A phenylalanine on one of the target's helices marks this site, standing beside a sheet of mostly small, nonpolar residues with an arginine nearby. The target is a D-isomer specific 2-hydroxyacid dehydrogenase catalytic domain-containing protein, and the binder is a helical minibinder of 63 residues.

Target sequence: MEAIMAPRVLVSDALSETAVQIFRDRGVDVDFMPKLGKDKEKLLEIIGQYDGLAIRSATKATEKVIAAATNLKVIGRAGIGVDNVDIPAASRRGIIVMNTPFGNSITTAELTMSTFRLLHAAASSS

Starting binder: DPPREIYAVLVQALSVIFILENPQLTTVDAVFRGFKRTYPHFFDDDPELVERTVREVARELLQ

All structures and binding effects here come from computation rather than experiment. Each round edits the binder that is the running best at that point and is compared with it.

## Round 1: position 13

What follows from changing alanine 13 to isoleucine in the binder's first helix?

A large predicted gain follows, and the variant becomes the running best. Ala13 only grazes target Val74, whereas Ile13 reaches target Val9, Ala54, Val74 and Gly76. The branched, nonpolar side chain probably fills a hollow over the sheet that a methyl group leaves empty.

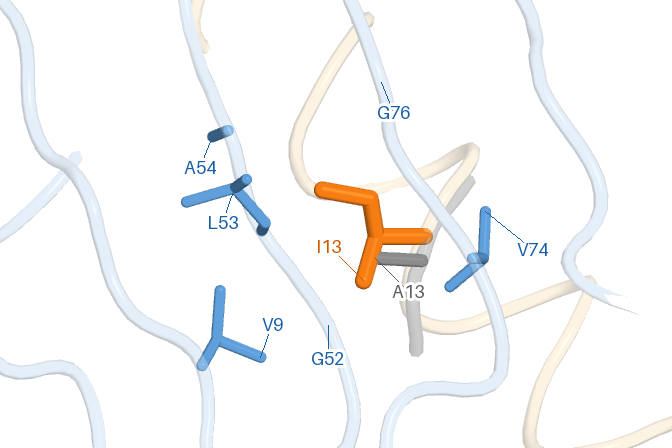
Alanine 13 (gray) to isoleucine (orange), with target residues in blue, including Val9, Ala54, Val74 and Gly76. These views use one predicted model apiece and draw its polar contacts as dashes; the text follows the consensus of the predictions, so the two can differ.

## Round 2: positions 6 and 23

How does the binder fare with isoleucine 6 to leucine and proline 23 to tyrosine?

It underperforms badly in silico, and both edits are dropped. Ile6 lies against target Leu15, Ser16 and Ala19, while Pro23 occupies a binder loop with no lasting target contact. The variant cannot be placed reliably, so contacts cannot show which edit is responsible.

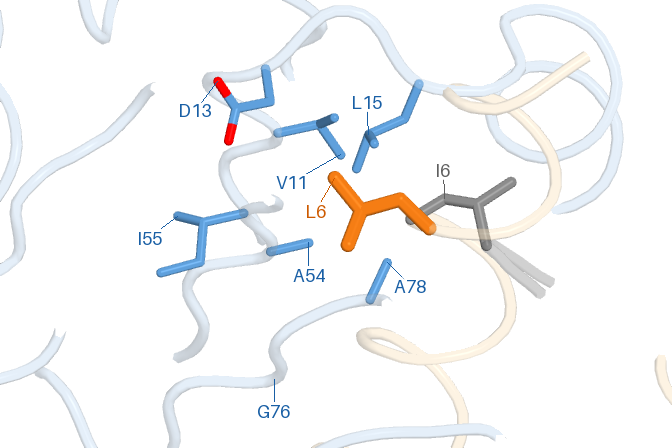
Isoleucine 6 to leucine, overlaid on the earlier pose near target Leu15, Ala54 and Ile55.

## Round 3: position 3

Does proline 3 to glutamate, at the start of the first helix, make a difference?

Predicted binding is essentially unchanged, so Pro3 stays. Proline brushes target Ser16 and Ala19, and glutamate rests against Ser16 and Thr18. Closer contact along this polar rim seems to be worth little.

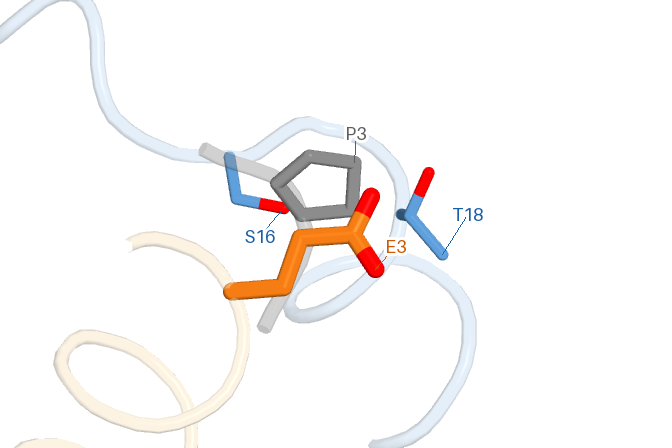
Proline 3 to glutamate, beside target Ser16 and Thr18.

## Round 4: position 7

What is the effect of tyrosine 7 to alanine?

The predicted effect is negative, and the running best keeps Tyr7. Its ring extends from the first helix over target Ile22 and Phe23, while alanine scarcely reaches Phe23. The lost nonpolar contact is the likely cost in this version of the binder.

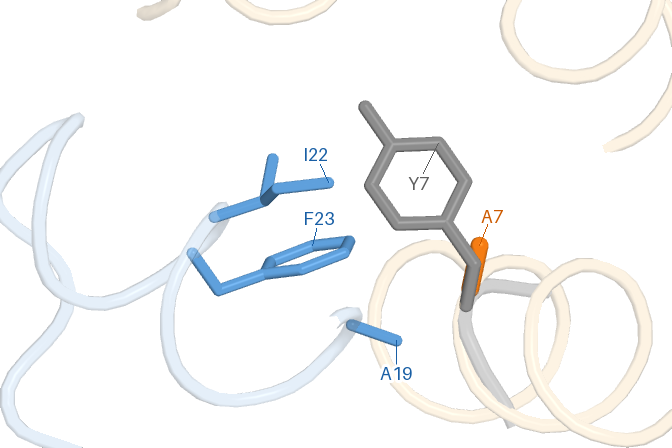
Tyrosine 7 to alanine, with target Ala19, Ile22 and Phe23.

## Round 5: position 6

And if the edit is isoleucine 6 to threonine?

This is predicted to boost binding and is carried forward. Thr6 keeps isoleucine's contacts with target Leu15, Ser16 and Ala19 and adds a hydrogen bond to the Ser16 backbone. Binder Pro3 also settles against Ser16, and binder Leu10 trades target Ala19 for Val20. Threonine branches as isoleucine does but carries a hydroxyl, which plausibly suits a spot with an accessible backbone partner.

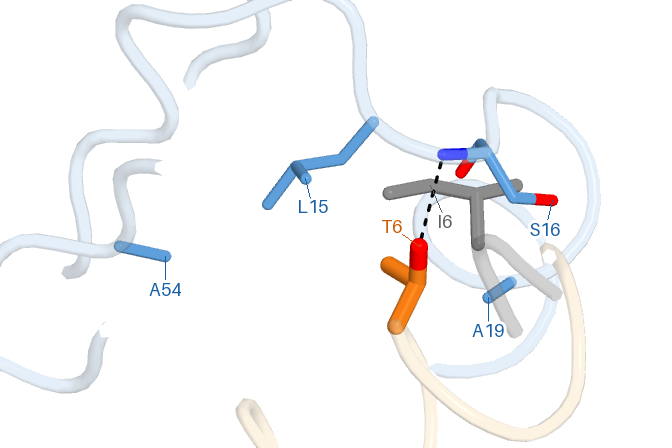
Isoleucine 6 to threonine, among target Leu15, Ser16 and Ala19.

## Round 6: positions 5 and 10

What comes of pairing glutamate 5 to tryptophan with leucine 10 to phenylalanine?

The predicted loss is large, and neither first-helix edit is kept. Trp5 still touches target Ala78 but gives up glutamate's salt bridge to Arg56, hydrogen bond to the Gly79 backbone and contact with Phe102. Phe10 adds target Val9, Val11 and Val30 to leucine's Val20 and Phe23, and the binder shifts. Lost polar anchoring, crowding by the larger rings, or both could be responsible.

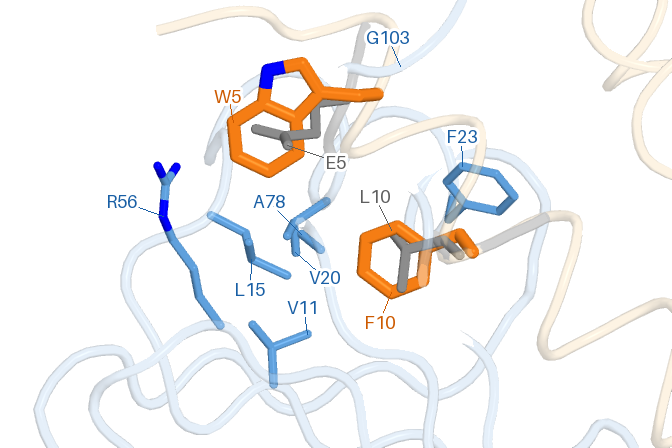
Glutamate 5 to tryptophan and leucine 10 to phenylalanine, with target Val20, Phe23, Arg56 and Ala78.

## Round 7: position 56

How does glutamate 56 to glutamine, in the fourth helix, compare?

It ties with the running best in silico and is set aside. Glu56 has no consistent target partner, while Gln56 meets target Asn104 in a shifted pose. The charge here appears to matter little.

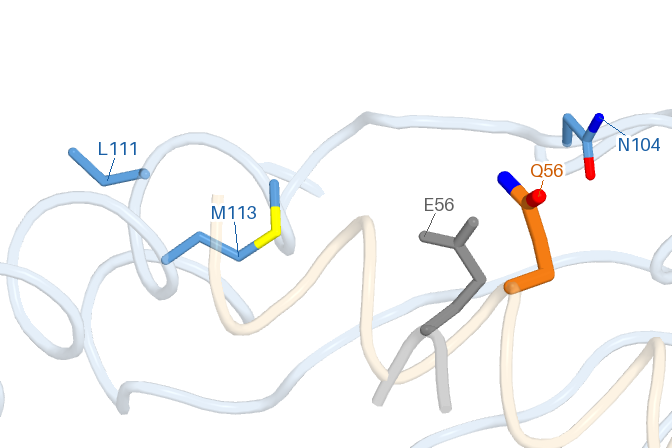
Glutamate 56 to glutamine, near target Asn104, Leu111 and Met113.

## Round 8: positions 7 and 20

What about tyrosine 7 to phenylalanine together with leucine 20 to valine?

The predicted effect is neutral, so the running best stands. Phe7 touches target Ile22 as well as tyrosine's partner Phe23. Farther along the helix, binder Val20 keeps leucine's contact with target Lys73 and adds Phe116 and His120. The tyrosine hydroxyl looks dispensable, although the edits could offset each other.

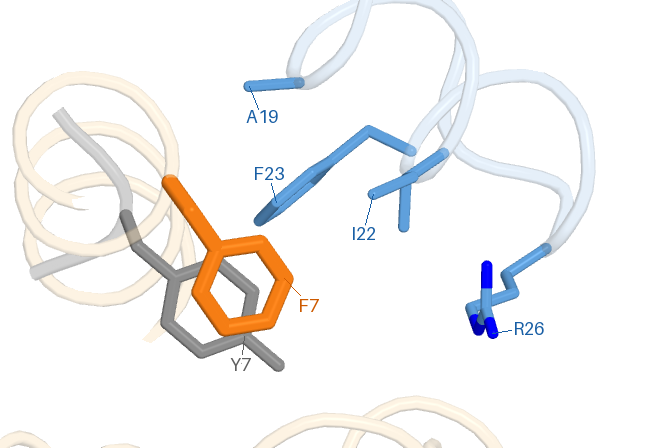
Tyrosine 7 to phenylalanine, beside target Ile22 and Phe23.

## Round 9: position 10

Where does leucine 10 to alanine leave the design?

The edit is predicted to diminish binding sharply and is discarded. Leu10 spans target Val20 and Phe23, but alanine reaches only Phe23, and binder Pro3 loses target Ser16. Shortening this side chain probably opens a gap in the nonpolar core of the interface.

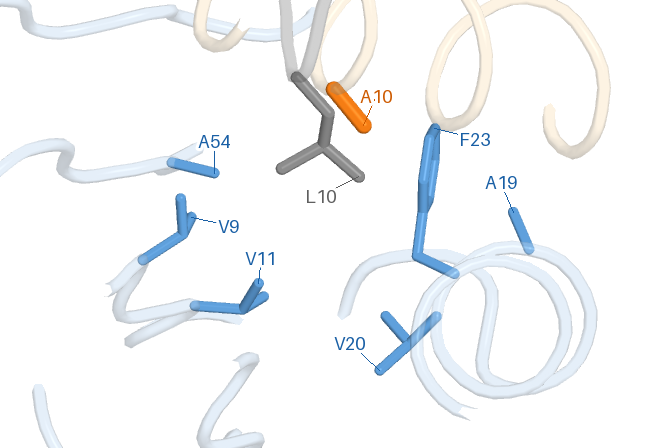
Leucine 10 to alanine, with target Val9, Val11, Val20 and Phe23.

## Round 10: position 52

Does arginine 52 to serine alter the prediction?

There is no appreciable predicted change, and Arg52 remains. From the fourth helix it only skims target Thr107, and serine makes no persistent contact. Although the pose moves, there is apparently little interaction here to lose.

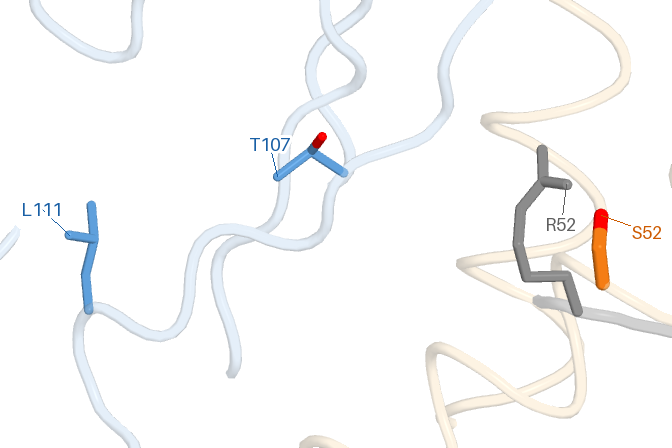
Arginine 52 to serine, near target Thr107 and Leu111.

## Round 11: positions 4 and 9

What results from arginine 4 to glutamine plus valine 9 to glutamate?

The pair underperforms in silico and is not kept. Gln4 loses arginine's faint contact with target Phe102 and Asn104. Glu9 retains valine's contacts with target Gly76, Ala78 and Thr100, adds Ala54 and Arg77, and hydrogen bonds to the backbones of Ile55 and Ala78. The binder shifts, and its Val16 leaves target Met98. Burying a charge may cost more than the new bonds repay, but neither edit is tested alone.

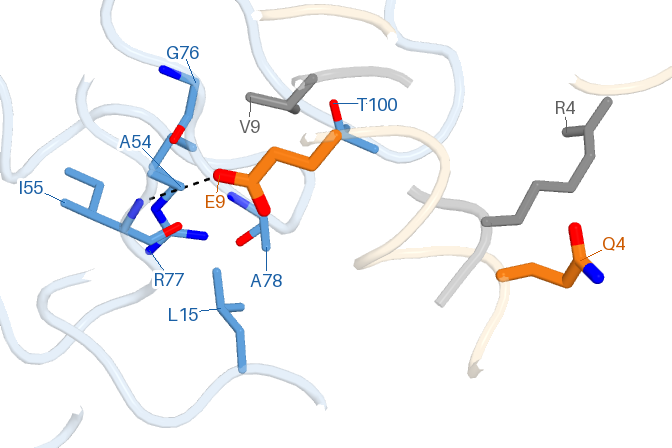
Valine 9 to glutamate and arginine 4 to glutamine, with target Ile55, Gly76, Ala78 and Thr100.

## Round 12: positions 7 and 42

How does tyrosine 7 to alanine fare alongside phenylalanine 42 to leucine?

The combination strongly outperforms the running best in silico and replaces it. Ala7 touches target Phe23, as tyrosine does, and Leu42 on the third helix keeps phenylalanine's partners, target Phe23, Arg26 and Val28. Binder Glu56 gains contact with target Ile106.

Such similar contacts do not explain so large an effect. The predicted loss for Ala7 in round 4 hints that Leu42, or the smaller pair together, fits better around Phe23. However, the binder has since acquired Thr6, and Leu42 is not tested alone.

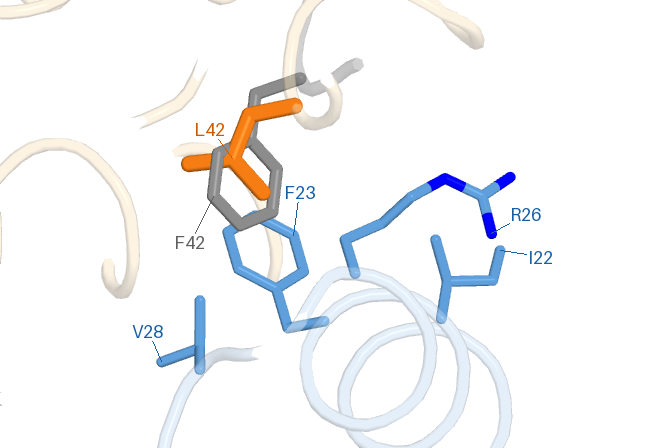
Phenylalanine 42 to leucine, against target Phe23, Arg26 and Val28.

## Round 13: position 45

What does aspartate 45 to tyrosine do in a binder loop?

Predicted binding holds level, and Asp45 is retained. Its salt bridge with target Arg26 gives way to ring contacts with Ile22, Phe23 and Arg26. Meanwhile binder Leu10 loses target Val20, and binder Glu56 loses target Ile106. The exchanges may roughly cancel.

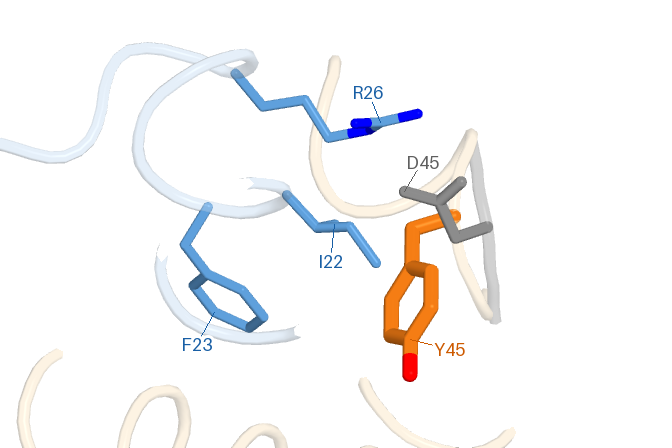
Aspartate 45 to tyrosine, with target Ile22, Phe23 and Arg26.

## Round 14: positions 16 and 60

How does the design respond to valine 16 to tryptophan and glutamate 60 to tryptophan?

The predicted effect is strongly negative, so both are dropped. Val16 sits on target Val74, Ile96 and Met98. Trp16 loses Met98, adds Lys73, Met113 and Phe116, and hydrogen bonds to the Lys73 backbone. Trp60 lies along target Ile106, Ala109, Glu110 and Met113, with a hydrogen bond from its own backbone replacing glutamate's salt bridge to Arg117. Despite the wider contact, either bulky ring may fit poorly.

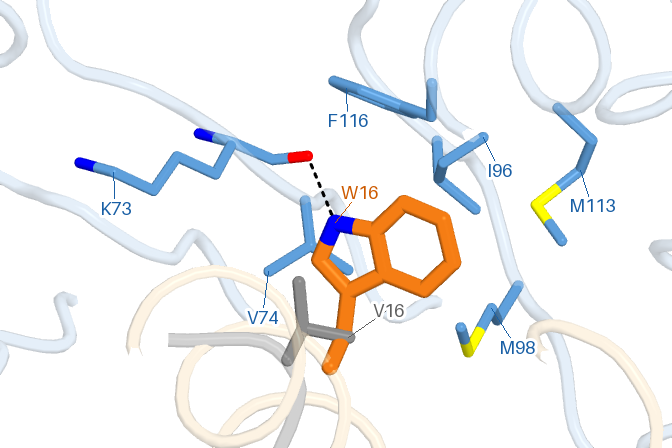
Valine 16 to tryptophan, among target Lys73, Val74, Ile96, Met98 and Phe116.

## Round 15: position 61

What happens with leucine 61 to methionine, near the binder's end?

It brings neither a predicted gain nor a loss, and Leu61 stays. Leucine touches target Met98, whereas methionine reaches Ile96 and Phe116, and binder Gln12 loses target Thr100. One nonpolar contact seems to substitute for another.

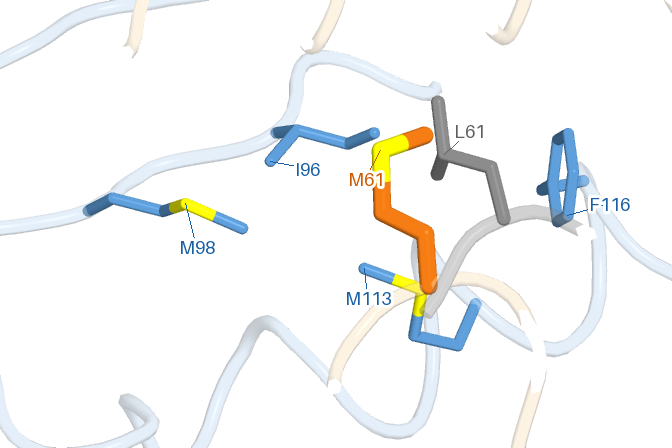
Leucine 61 to methionine, near target Ile96, Met98 and Phe116.

## Round 16: position 13

What is the outcome of isoleucine 13 to tyrosine?

A large predicted loss leaves Ile13 in place. Isoleucine nestles among target Val9, Ala54, Val74 and Gly76, while the tyrosine variant has no dependable pose to inspect. A long ring with a polar tip is probably too much for this compact hollow.

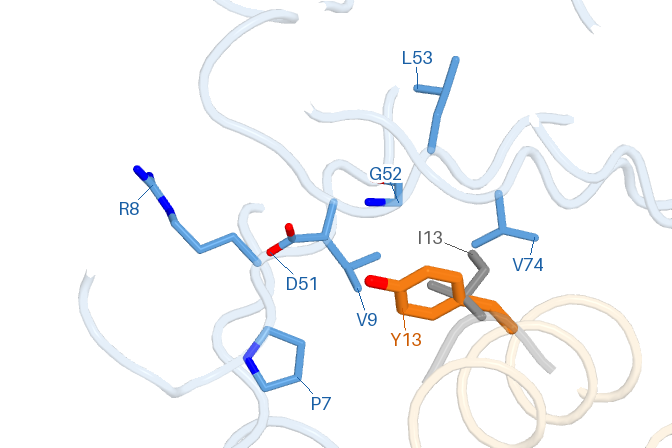
Isoleucine 13 to tyrosine, with target Val9, Gly52, Leu53 and Val74.

## Round 17: positions 7 and 60

Do alanine 7 to isoleucine and glutamate 60 to leucine change matters?

The variant performs about equally in silico and is not adopted. Ile7 meets target Phe23 just as alanine does. Leu60 exchanges the salt bridge with target Arg117 for a hydrogen bond from its own backbone and contact with Ile106. Binder Tyr39 gains target Val28, while binder Pro3 and Gln12 lose Ser16 and Thr100, respectively. The salt bridge thus looks replaceable, making its removal an unlikely sole explanation for round 14.

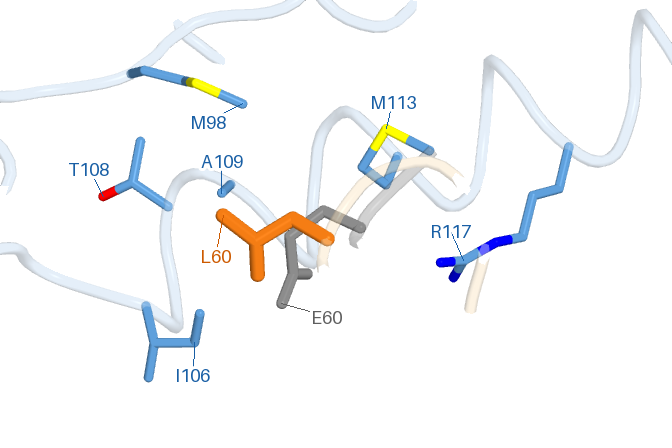
Glutamate 60 to leucine, near target Ile106, Met113 and Arg117.

## Round 18: positions 13 and 17

What do isoleucine 13 to lysine and isoleucine 17 to phenylalanine do together?

They are predicted to diminish binding greatly, and neither is kept. Ile13 occupies the hollow over the sheet, and Ile17, a helical turn away, contacts target Pro7, Asp51, Lys73 and Val74. No trustworthy placement emerges for the variant. A buried charge at 13 and excess bulk at 17 are both plausible causes.

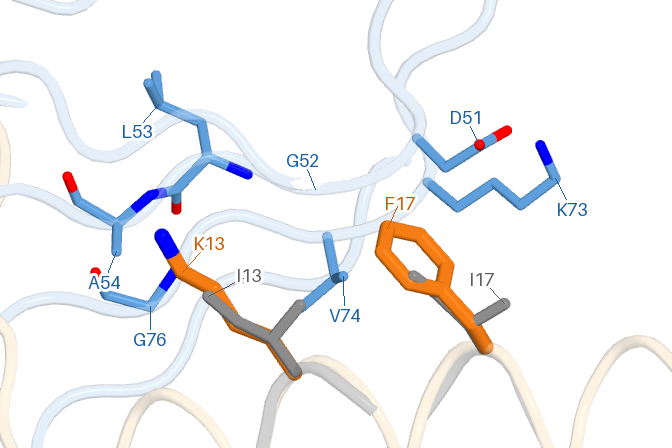
Isoleucine 13 to lysine and isoleucine 17 to phenylalanine, overlaid on the earlier pose near target Asp51, Ala54, Lys73 and Val74.

## What the target wants

The best design overall comes from round 12 and far outperforms the start in silico, with a confidently predicted interface. It carries isoleucine 6 to threonine, tyrosine 7 to alanine, alanine 13 to isoleucine and phenylalanine 42 to leucine.

Final binder: DPPRETAAVLVQILSVIFILENPQLTTVDAVFRGFKRTYPHLFDDDPELVERTVREVARELLQ

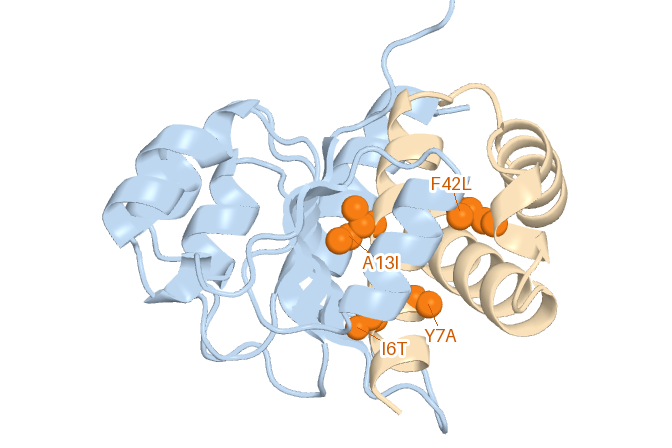
The final complex, with the target pale blue, the binder pale orange and side chains that differ from the start as orange spheres.

The predictions favor a first helix that presents medium-sized, nonpolar side chains to the target. The clearest cases are binder Ile13, over target Ala54 and Val74, and binder Leu10, against target Val20 and Phe23. Binder Val9, Val16 and Ile17 extend that face, though they are edited only in pairs. Near the start of the helix, the favored side chains are polar and have specific partners: Thr6 bonds to the backbone of target Ser16, and Glu5, on less direct evidence, anchors to target Arg56 and Gly79.

Around target Phe23, the predictions favor binder Leu42 combined with Ala7 over the original aromatic pair. Binder positions 3, 45, 52, 56 and 61 tolerate the substitutions tried, as do 20 and 60 with valine and leucine in paired edits.

The predictions argue against alanine at 10 or 13 and tyrosine at 13. More tentatively, they disfavor charges at 9 or 13 and large rings at 5, 10, 16 or 17. Touching more of the target does not by itself improve predicted binding, which appears to depend on matching each side chain's size and polarity to its spot.